Swaps in a nanobody against the recombinase NinB

The target is the recombinase NinB, shown here as a sequence that may be only one domain of it. The surface the binder covers is mostly helical: a greasy patch of leucine, isoleucine, methionine and tryptophan side chains, with exposed backbone where a helix gives way to a short loop, and lysines along one side. The binder is a nanobody, a single antibody domain of 117 residues that reaches its target mainly through three loops, CDR1, CDR2 and CDR3. Everything said here about structure and binding was computed; none of it was measured in a laboratory.

Target sequence: MAEHLKVKDMIVLKWNLTKDNLANLTTKLRSLDWTKHWRVTVVESKANRSLEQNLRLWELYTSIGNHLGIEKDKIHDLMGYKFLRYQTEIAGMPVELVKSTTKLDTQAMSEYQHQVEIWAQTMGWEWDL
Starting nanobody: QVQLAESGGGLVQPGGSLRLSCSASGGISDLFYFGWYRQAPGKQRELVASILNLFGETTNYADSVKGRFTISRDNVEKRVYLEMNNLKPEDTAVYYCNAMDFDDAYWGQGTQVTVSS

Predicted complex (target, then binder):
């Protein structure tokens, strides 16, 4: 997990809200020190799913890299070149680019990770279980 | 398809040296990764050393062989080598060459290294 830039703002309460735990959150909020001013931020959970997929992706790269003796950042570059190339034009010239994994939606990320796993298995890799 | 061939295995006394070699049908120019793996009877295959020639050259070694083994790539001879020095009985295994291009990964058939009195 990357370090938070917002650690400077001191997050007192972080809650993964559902319908089932709303009453529990309300109880927690009532227990705050109300001599202070509080700011509440509510965001849609899509960011949490993307974070989980990204963490799993970097675990996958690390595991493959340990198997092959390759640093995880180089595994990232190699897999992007293998599976995420696309053709486009810049100033009328055809070029080949590598799509950033940050631009993949949830389904595309799942498909990409699956392709990487299948390929790694041909190199004798498997999850450490 | 690309076929890898290992050579240089054999029987050697403890403290001795061997040089393993790996070549590929069609040469090694398009192969940007080589790994030497070994498997002893009853054990899992393990990485011994690797060389990556993409985004520069990077080598890596298992802790058990650091300082004793050297992987190198020779584009003139079109071979990748594993120089094994100060060999120990625990280095006894079948050694496999593994390689990669952008399309596929390839494995050799293995060469036996036996370190014994």
């Amino acid at each position: 997990m990357a370090e938070h830039l917002k650690v400077k703002d001191m997050i007192v309460l972080k809650w993964n809200l559902t319908k089932d735990n709303l009453a529990n959150l309300t109880t927690k909020l009532r227990s705050l020190d109300w001599t202070k001013h509080w700011r509440v931020t509510v965001v849609e959970s899509k960011a949490n799913r993307s974070l989980e997929q990204n963490l799993r992706l970097w675990e996958l790269y690390t595991s493959i890299g340990n198997h092959l003796g390759i640093e995880k950042d180089k595994i990232h570059d190699l897999m992007g070149y293998k599976f995420l190339r696309y053709q486009t034009e810049i100033a009328g010239m055809p070029v080949e680019l590598v799509k950033s994994t940050t631009k993949l939606d949830t389904q595309a990320m799942s498909e990409y990770q699956h392709q990487v796993e299948i390929w790694a298995q041909t190199m004798g890799w498997e999850w450490d279980l | 398809q690309v076929q890898l061939a290992e050579s240089g295995g054999g029987l050697v006394q403890p403290g001795g040296s061997l040089r393993l070699s790996c070549s590929a049908s069609g040469g090694i120019s398009d192969l940007f990764y080589f790994g030497w793996y070994r498997q002893a009877p009853g054990k899992q295959r393990e990485l011994v050393a690797s060389i990556l020639n993409l985004f520069g050259e990077t080598t890596n070694y298992a802790d058990s062989v650091k300082g004793r083994f050297t992987i190198s790539r020779d584009n003139v001879e079109k071979r990748v080598y594993l120089e094994m020095n100060n060999l120990k009985p625990e280095d006894t295994a079948v050694y496999y060459c593994n390689a990669m291009d952008f399309d596929d990964a390839y494995w050799g058939q293995g060469t036996q290294v036996t370190v014994s009195s």

Residues are numbered sequentially along each chain. In the starting model, the nanobody's Y33 (CDR1) hydrogen-bonded to the backbone of target L68 and packed against L68, I70 and M123. S50 (CDR2) hydrogen-bonded to the backbone of target L68 and G69, while L52 lay against I70 and K74. In CDR3, M100 sat among target L68, W119 and M123, and F102 lay on Y81. Each trial below changed the best design so far, called the parent, and a variant replaced its parent only if it was predicted to be better.

Trial 1 made three swaps: S to I at position 50 and L to F at position 54, both in CDR2, and F to P at position 102 in CDR3. Together they were predicted to diminish binding, so the parent stayed. S50 had been hydrogen-bonded to the backbone of target L68 and G69, L54 only grazed L78, and F102 packed on Y81 while its backbone bonded to K82. The variant's pose was too uncertain to read. Isoleucine's side chain cannot hydrogen-bond, which may have contributed, but the three effects cannot be separated.

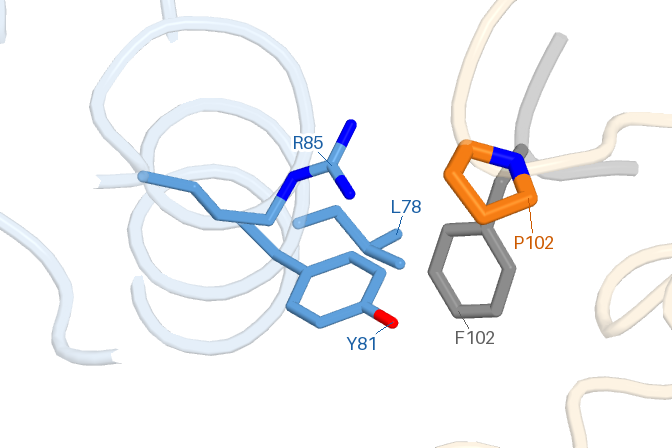
F to P at position 102, with the old side chain gray, the new one orange and target residues L78, Y81 and R85 blue. Only one of the repeated predictions is pictured each time, with dashes for its possible hydrogen bonds; the text counts only contacts that most of the models share.

Trial 2 tested one swap, F to Y at position 102. The variant was less likely to bind, by the model, and was not carried forward. The parent's F102 packed on target Y81, with a backbone hydrogen bond to K82. Tyrosine is phenylalanine plus a hydroxyl, so the extra polar group at the ring's tip may have been poorly accommodated; no reliable pose was available to check.

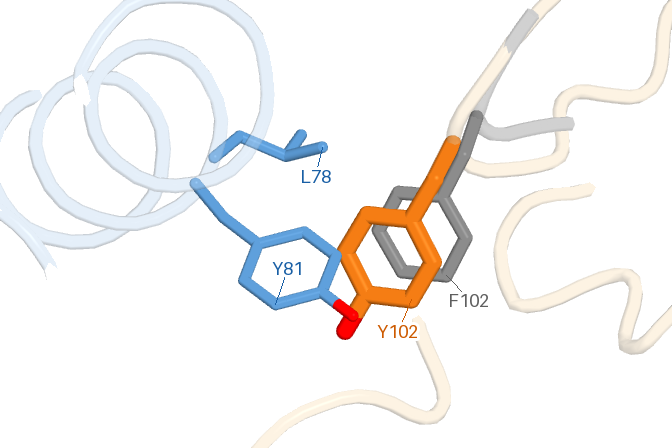
F to Y at position 102, near target residues L78 and Y81.

Trial 3 swapped M to F at position 100, in the middle of CDR3. Predicted affinity was higher, and this variant became the parent. M100 had packed on target L68, W119 and M123; F100 kept W119 and M123 but exchanged L68 for L78. Nearby, the binder's A105 also gained contact with T122. A flat aromatic ring probably suits this greasy, tryptophan-containing pocket better than methionine's flexible chain.

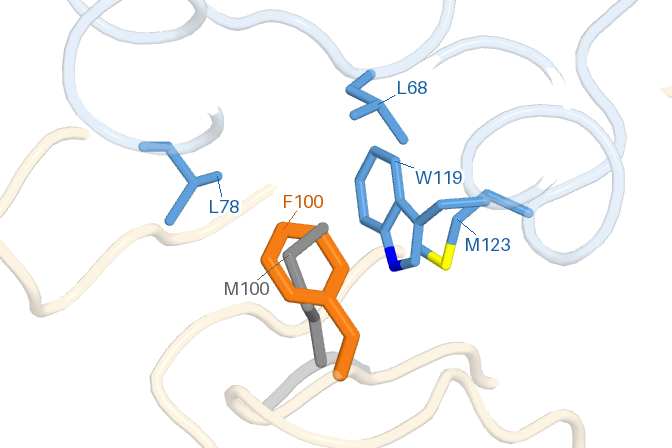
M to F at position 100, among target residues L68, L78, W119 and M123.

Trial 4 combined Y to K at position 33 in CDR1, F to L at position 55 in CDR2 and F to Y at position 100. The set was computed to be strongly unfavorable, and the parent was kept. Y33 had both bonded to the L68 backbone and packed on target L68, I70 and M123; F55 had rested on D77, and F100 on L78, W119 and M123. Lysine would bring a positive charge to a largely greasy spot, a plausible cost, though the trial does not isolate it and the new contacts could not be modelled reliably.

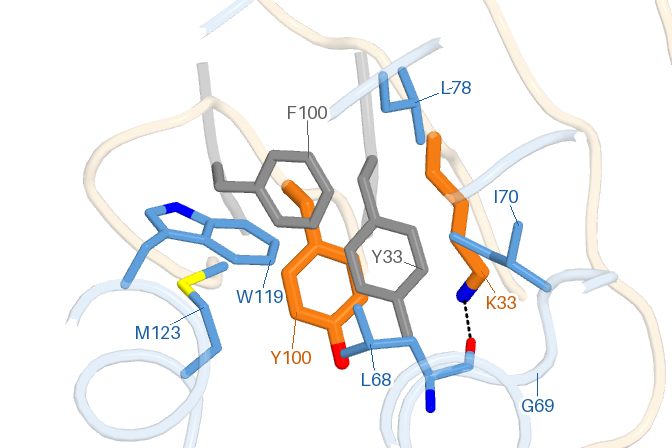
Y to K at position 33 and F to Y at position 100, with target residues L68, G69, I70, L78, W119 and M123.

Trial 5 made three CDR3 swaps: F to M at position 100, F to V at position 102 and A to P at position 105. Predicted affinity was lower, so none was retained. The first swap undid the change from trial 3, giving up the aromatic ring beside target L78, W119 and M123, which may explain part of the loss. F102 had packed on Y81, and A105 on T122 and M123, but what replaced those contacts was unclear.

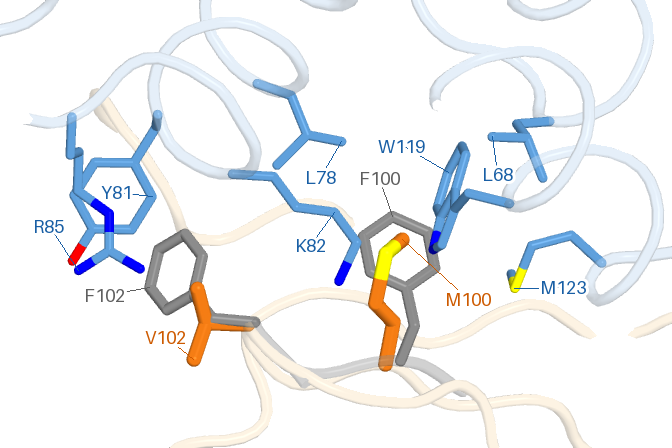
F to M at position 100 and F to V at position 102, with target residues L68, L78, Y81, K82, R85, W119 and M123.

Trial 6 paired Y to K at position 33 with two CDR3 swaps, A to W at position 99 and A to Q at position 105. By the model, this variant was much less likely to bind, and the parent remained. Y33 was again the residue holding target L68, I70 and M123; A99 only brushed M123, and A105 packed on T122 and M123. Tryptophan is far bulkier than alanine and may have crowded the interface, but no trustworthy pose showed which swap mattered most.

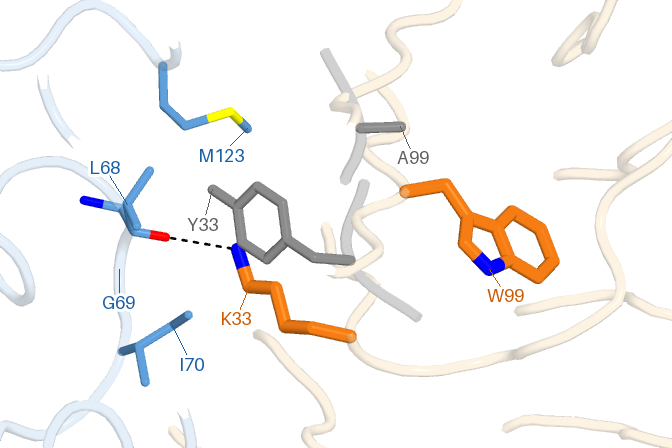
Y to K at position 33 and A to W at position 99, near target residues L68, G69, I70 and M123.

Trial 7 returned to position 102 with F to T alone. Predicted binding was essentially unchanged, so the parent stayed. T102 still packed on target Y81 and kept the backbone hydrogen bond to K82. With those contacts preserved by a much smaller side chain, the full phenylalanine ring seems not to have been essential here.

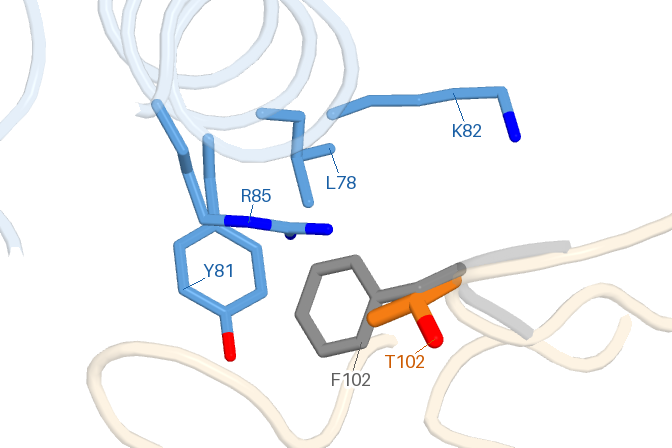
F to T at position 102, with target residues L78, Y81, K82 and R85.

Trial 8 swapped F to N at position 32 in CDR1, N to K at position 53 in CDR2 and D to F at position 103 in CDR3. The combination was computed to be favorable and became the parent. N32 lost the packing F32 had made on target L78, and position 53 had no steady contact before or after. D103 had only grazed K82, whereas F103 made a backbone hydrogen bond to it. Elsewhere, F102 gained L78, while F55 lost D77 and F100 lost L78. These mixed shifts do not explain the gain or show which swap produced it.

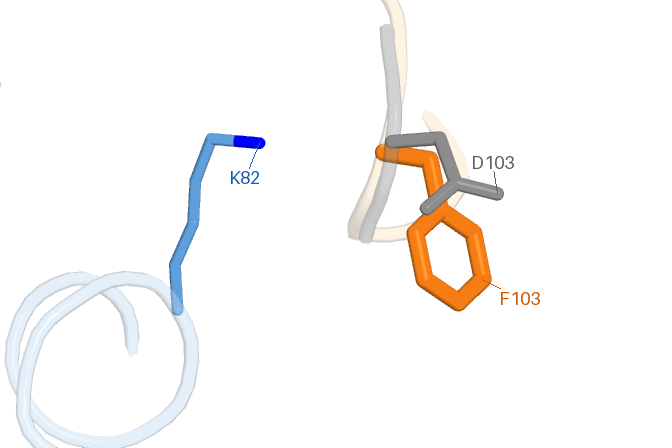
D to F at position 103, beside target residue K82.

Trial 9 made three swaps in CDR3: N to D at position 98, F to E at position 102 and A to D at position 105. They were predicted to diminish binding greatly, and the parent held. N98 had packed on target M123, F102 on L78 and Y81, and A105 on T122 and M123. All three new side chains carry negative charge, which is costly to bury against greasy residues such as M123 and L78. That is a likely reason for the set's failure, not proof against any one swap.

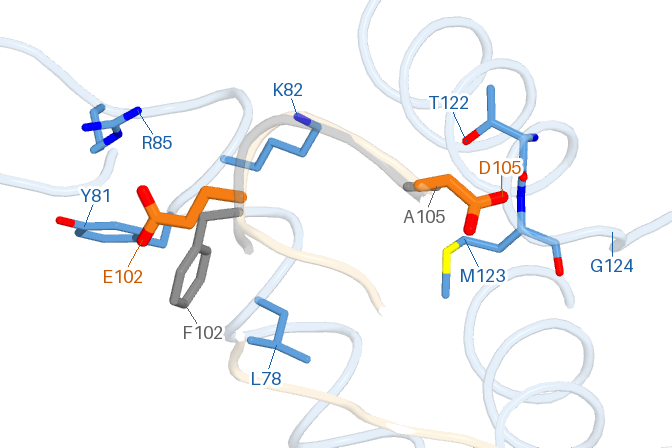
F to E at position 102 and A to D at position 105, laid onto the earlier design's pose, with target residues L78, Y81, K82, R85, T122, M123 and G124.

Trial 10 combined S to Y at position 50, F to N at position 100 and F to Y at position 102. Predicted affinity was far lower, and the swaps were dropped. S50 had bonded to the backbone of target L68 and G69, F100 had packed on W119 and M123, and F102 on L78 and Y81. Asparagine is polar and lacks a ring, so it is probably a poor stand-in for F100, though its share of the loss is unknown.

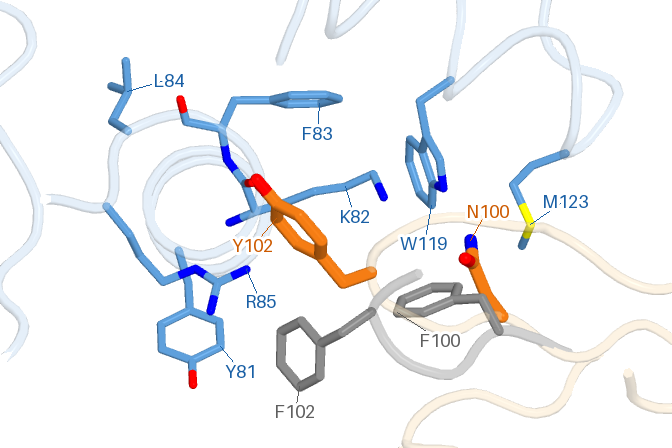
F to Y at position 102 and F to N at position 100, laid onto the earlier design's pose, with target residues Y81, K82, F83, L84, R85, W119 and M123.

Trial 11 swapped S to R at position 50, L to E at position 52 and F to T at position 102. The variant was computed to be strongly unfavorable, leaving the parent in place. Besides S50's bonds to the L68 and G69 backbone, the parent had L52 packed on target I70. Glutamate would set a charge against that greasy isoleucine, a likely penalty. F to T at position 102 had been neutral alone in an earlier parent, but its effect within this group cannot be separated.

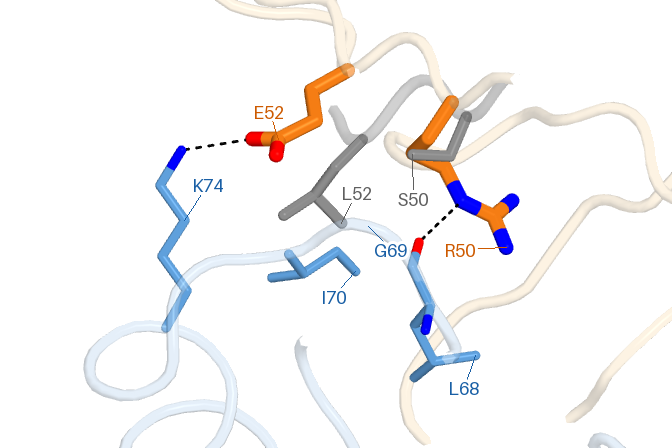
S to R at position 50 and L to E at position 52, near target residues L68, G69, I70 and K74.

Trial 12 made a single swap, Y to F at position 33, removing only a hydroxyl. Predicted binding fell sharply, and the parent was kept. F33 still packed on target L68, I70 and M123, but the hydrogen bond to the L68 backbone was gone. Contacts gained elsewhere, F55 on D77 and F100 on L78, did not make up for it. The lost hydrogen bond is the most direct explanation.

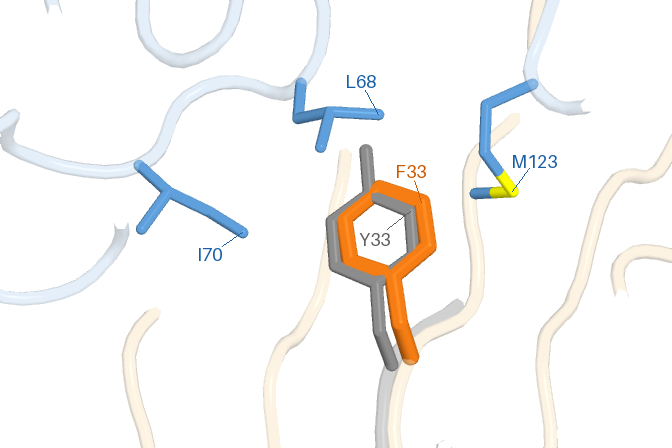
Y to F at position 33, with target residues L68, I70 and M123.

Trial 13 swapped F to V at position 34 in CDR1. This was predicted to boost binding, and the variant became the parent. Position 34 had no steady target contact before or after, so any effect must be indirect. L52 gained target L78, and F55 gained D77 and L78; in exchange, F102 lost L78 and F103 lost its backbone bond to K82. The smaller valine may have let the loops settle differently, but the contacts alone cannot confirm that.

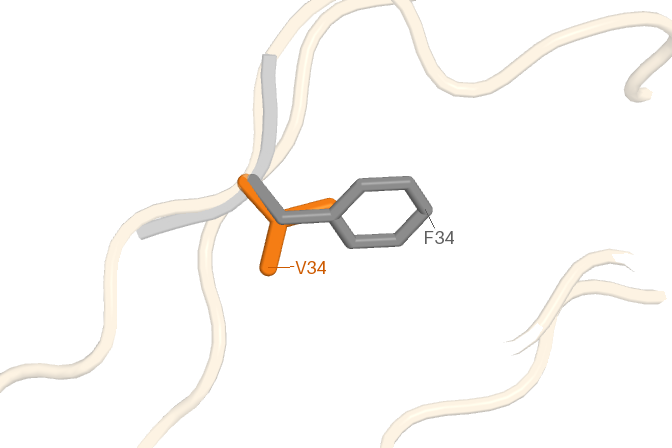
F to V at position 34, where no target residue is close enough to be drawn.

Trial 14 combined S to Q at position 50, F to N at position 100 and F to Q at position 103. The model made this variant much less likely to bind, and the parent stood. By now F103 was a major contact, packing on target L78, M79, Y81, K82 and W119, with a backbone hydrogen bond to W119. F100 packed on L78, W119 and M123, and S50 held the L68 and G69 backbone. Replacing two aromatic rings with polar amides probably weakened the greasy packing, though the swap at position 50 may also have counted.

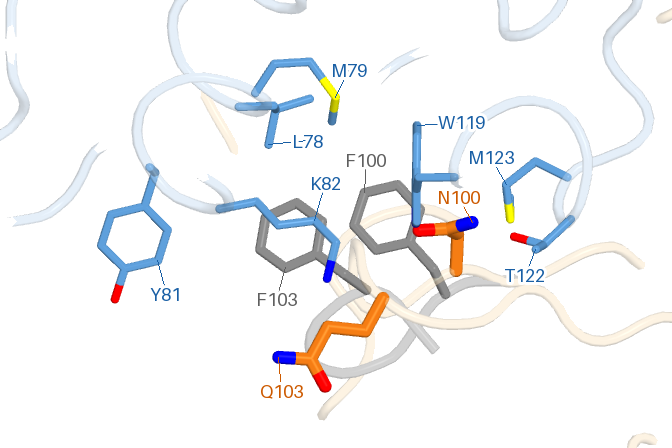
F to Q at position 103 and F to N at position 100, laid onto the earlier design's pose, with target residues L78, M79, Y81, K82, W119, T122 and M123.

Trial 15 swapped E to P at position 57 and T to S at position 58, both in CDR2, and F to P at position 102. The trio was computed to be favorable and became the parent. T58 had only grazed target K74, whereas S58 hydrogen-bonded to it; P57 touched K74 lightly, and G56 gained a backbone hydrogen bond to the same lysine. Position 102 had no steady contact before or after. The new bonds to K74 may account for the gain, but the swaps were not tested apart.

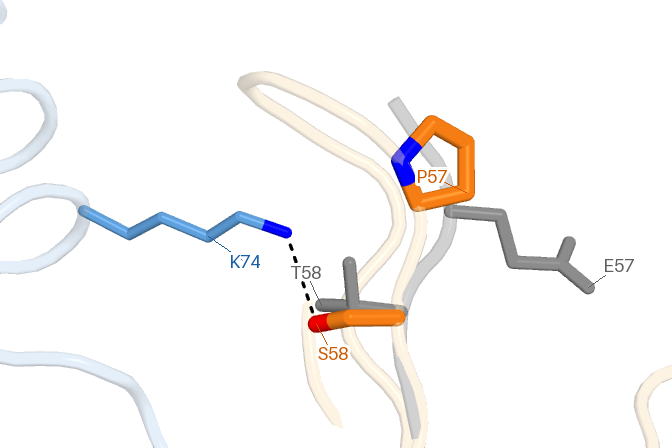
T to S at position 58 and E to P at position 57, beside target residue K74.

The variant from trial 15 was the overall best, with predicted binding far stronger than the starting design's. It carries F32N, F34V, N53K, E57P, T58S, M100F, F102P and D103F.

Final nanobody: QVQLAESGGGLVQPGGSLRLSCSASGGISDLNYVGWYRQAPGKQRELVASILKLFGPSTNYADSVKGRFTISRDNVEKRVYLEMNNLKPEDTAVYYCNAFDPFDAYWGQGTQVTVSS

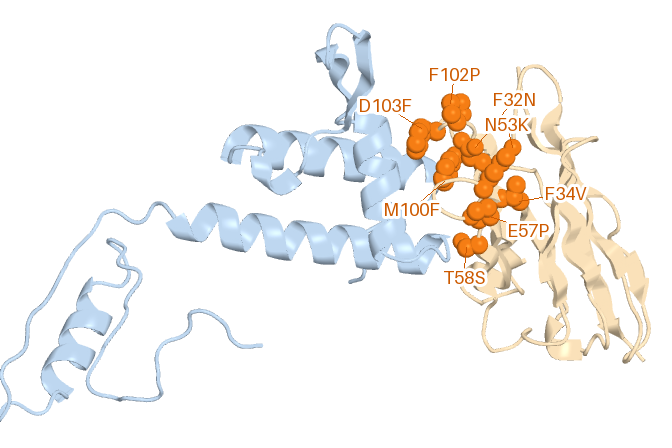
The whole final complex, with the target pale blue, the binder pale orange and the side chains that differ from the start shown as orange spheres.

What does this target want from a binder? The predictions favor a tyrosine at position 33, whose hydroxyl bonds to the L68 backbone while its ring packs on L68, I70 and M123; losing the hydroxyl alone was costly. They favor phenylalanine over methionine at position 100, against L78, W119 and M123. Phenylalanine at position 103 also looks valuable for its broad contact with the helices, though it was only tested alongside other swaps. At position 50, a small serine that bonds to the L68 and G69 backbone was never bettered, but every replacement came in a group. The same doubt applies to greasy L52, near I70, K74 and L78, and to small A105, against T122 and M123. Near K74, a compact serine at position 58 and the backbone of G56 offer polar contacts. Position 102 depends on its surroundings: threonine was neutral alone, tyrosine was worse alone, and proline appeared in both a losing and a winning group. The predictions advise against putting charged or strongly polar side chains into the greasy patch, and against judging a swap by its own contacts alone, since position 34 mattered without touching the target.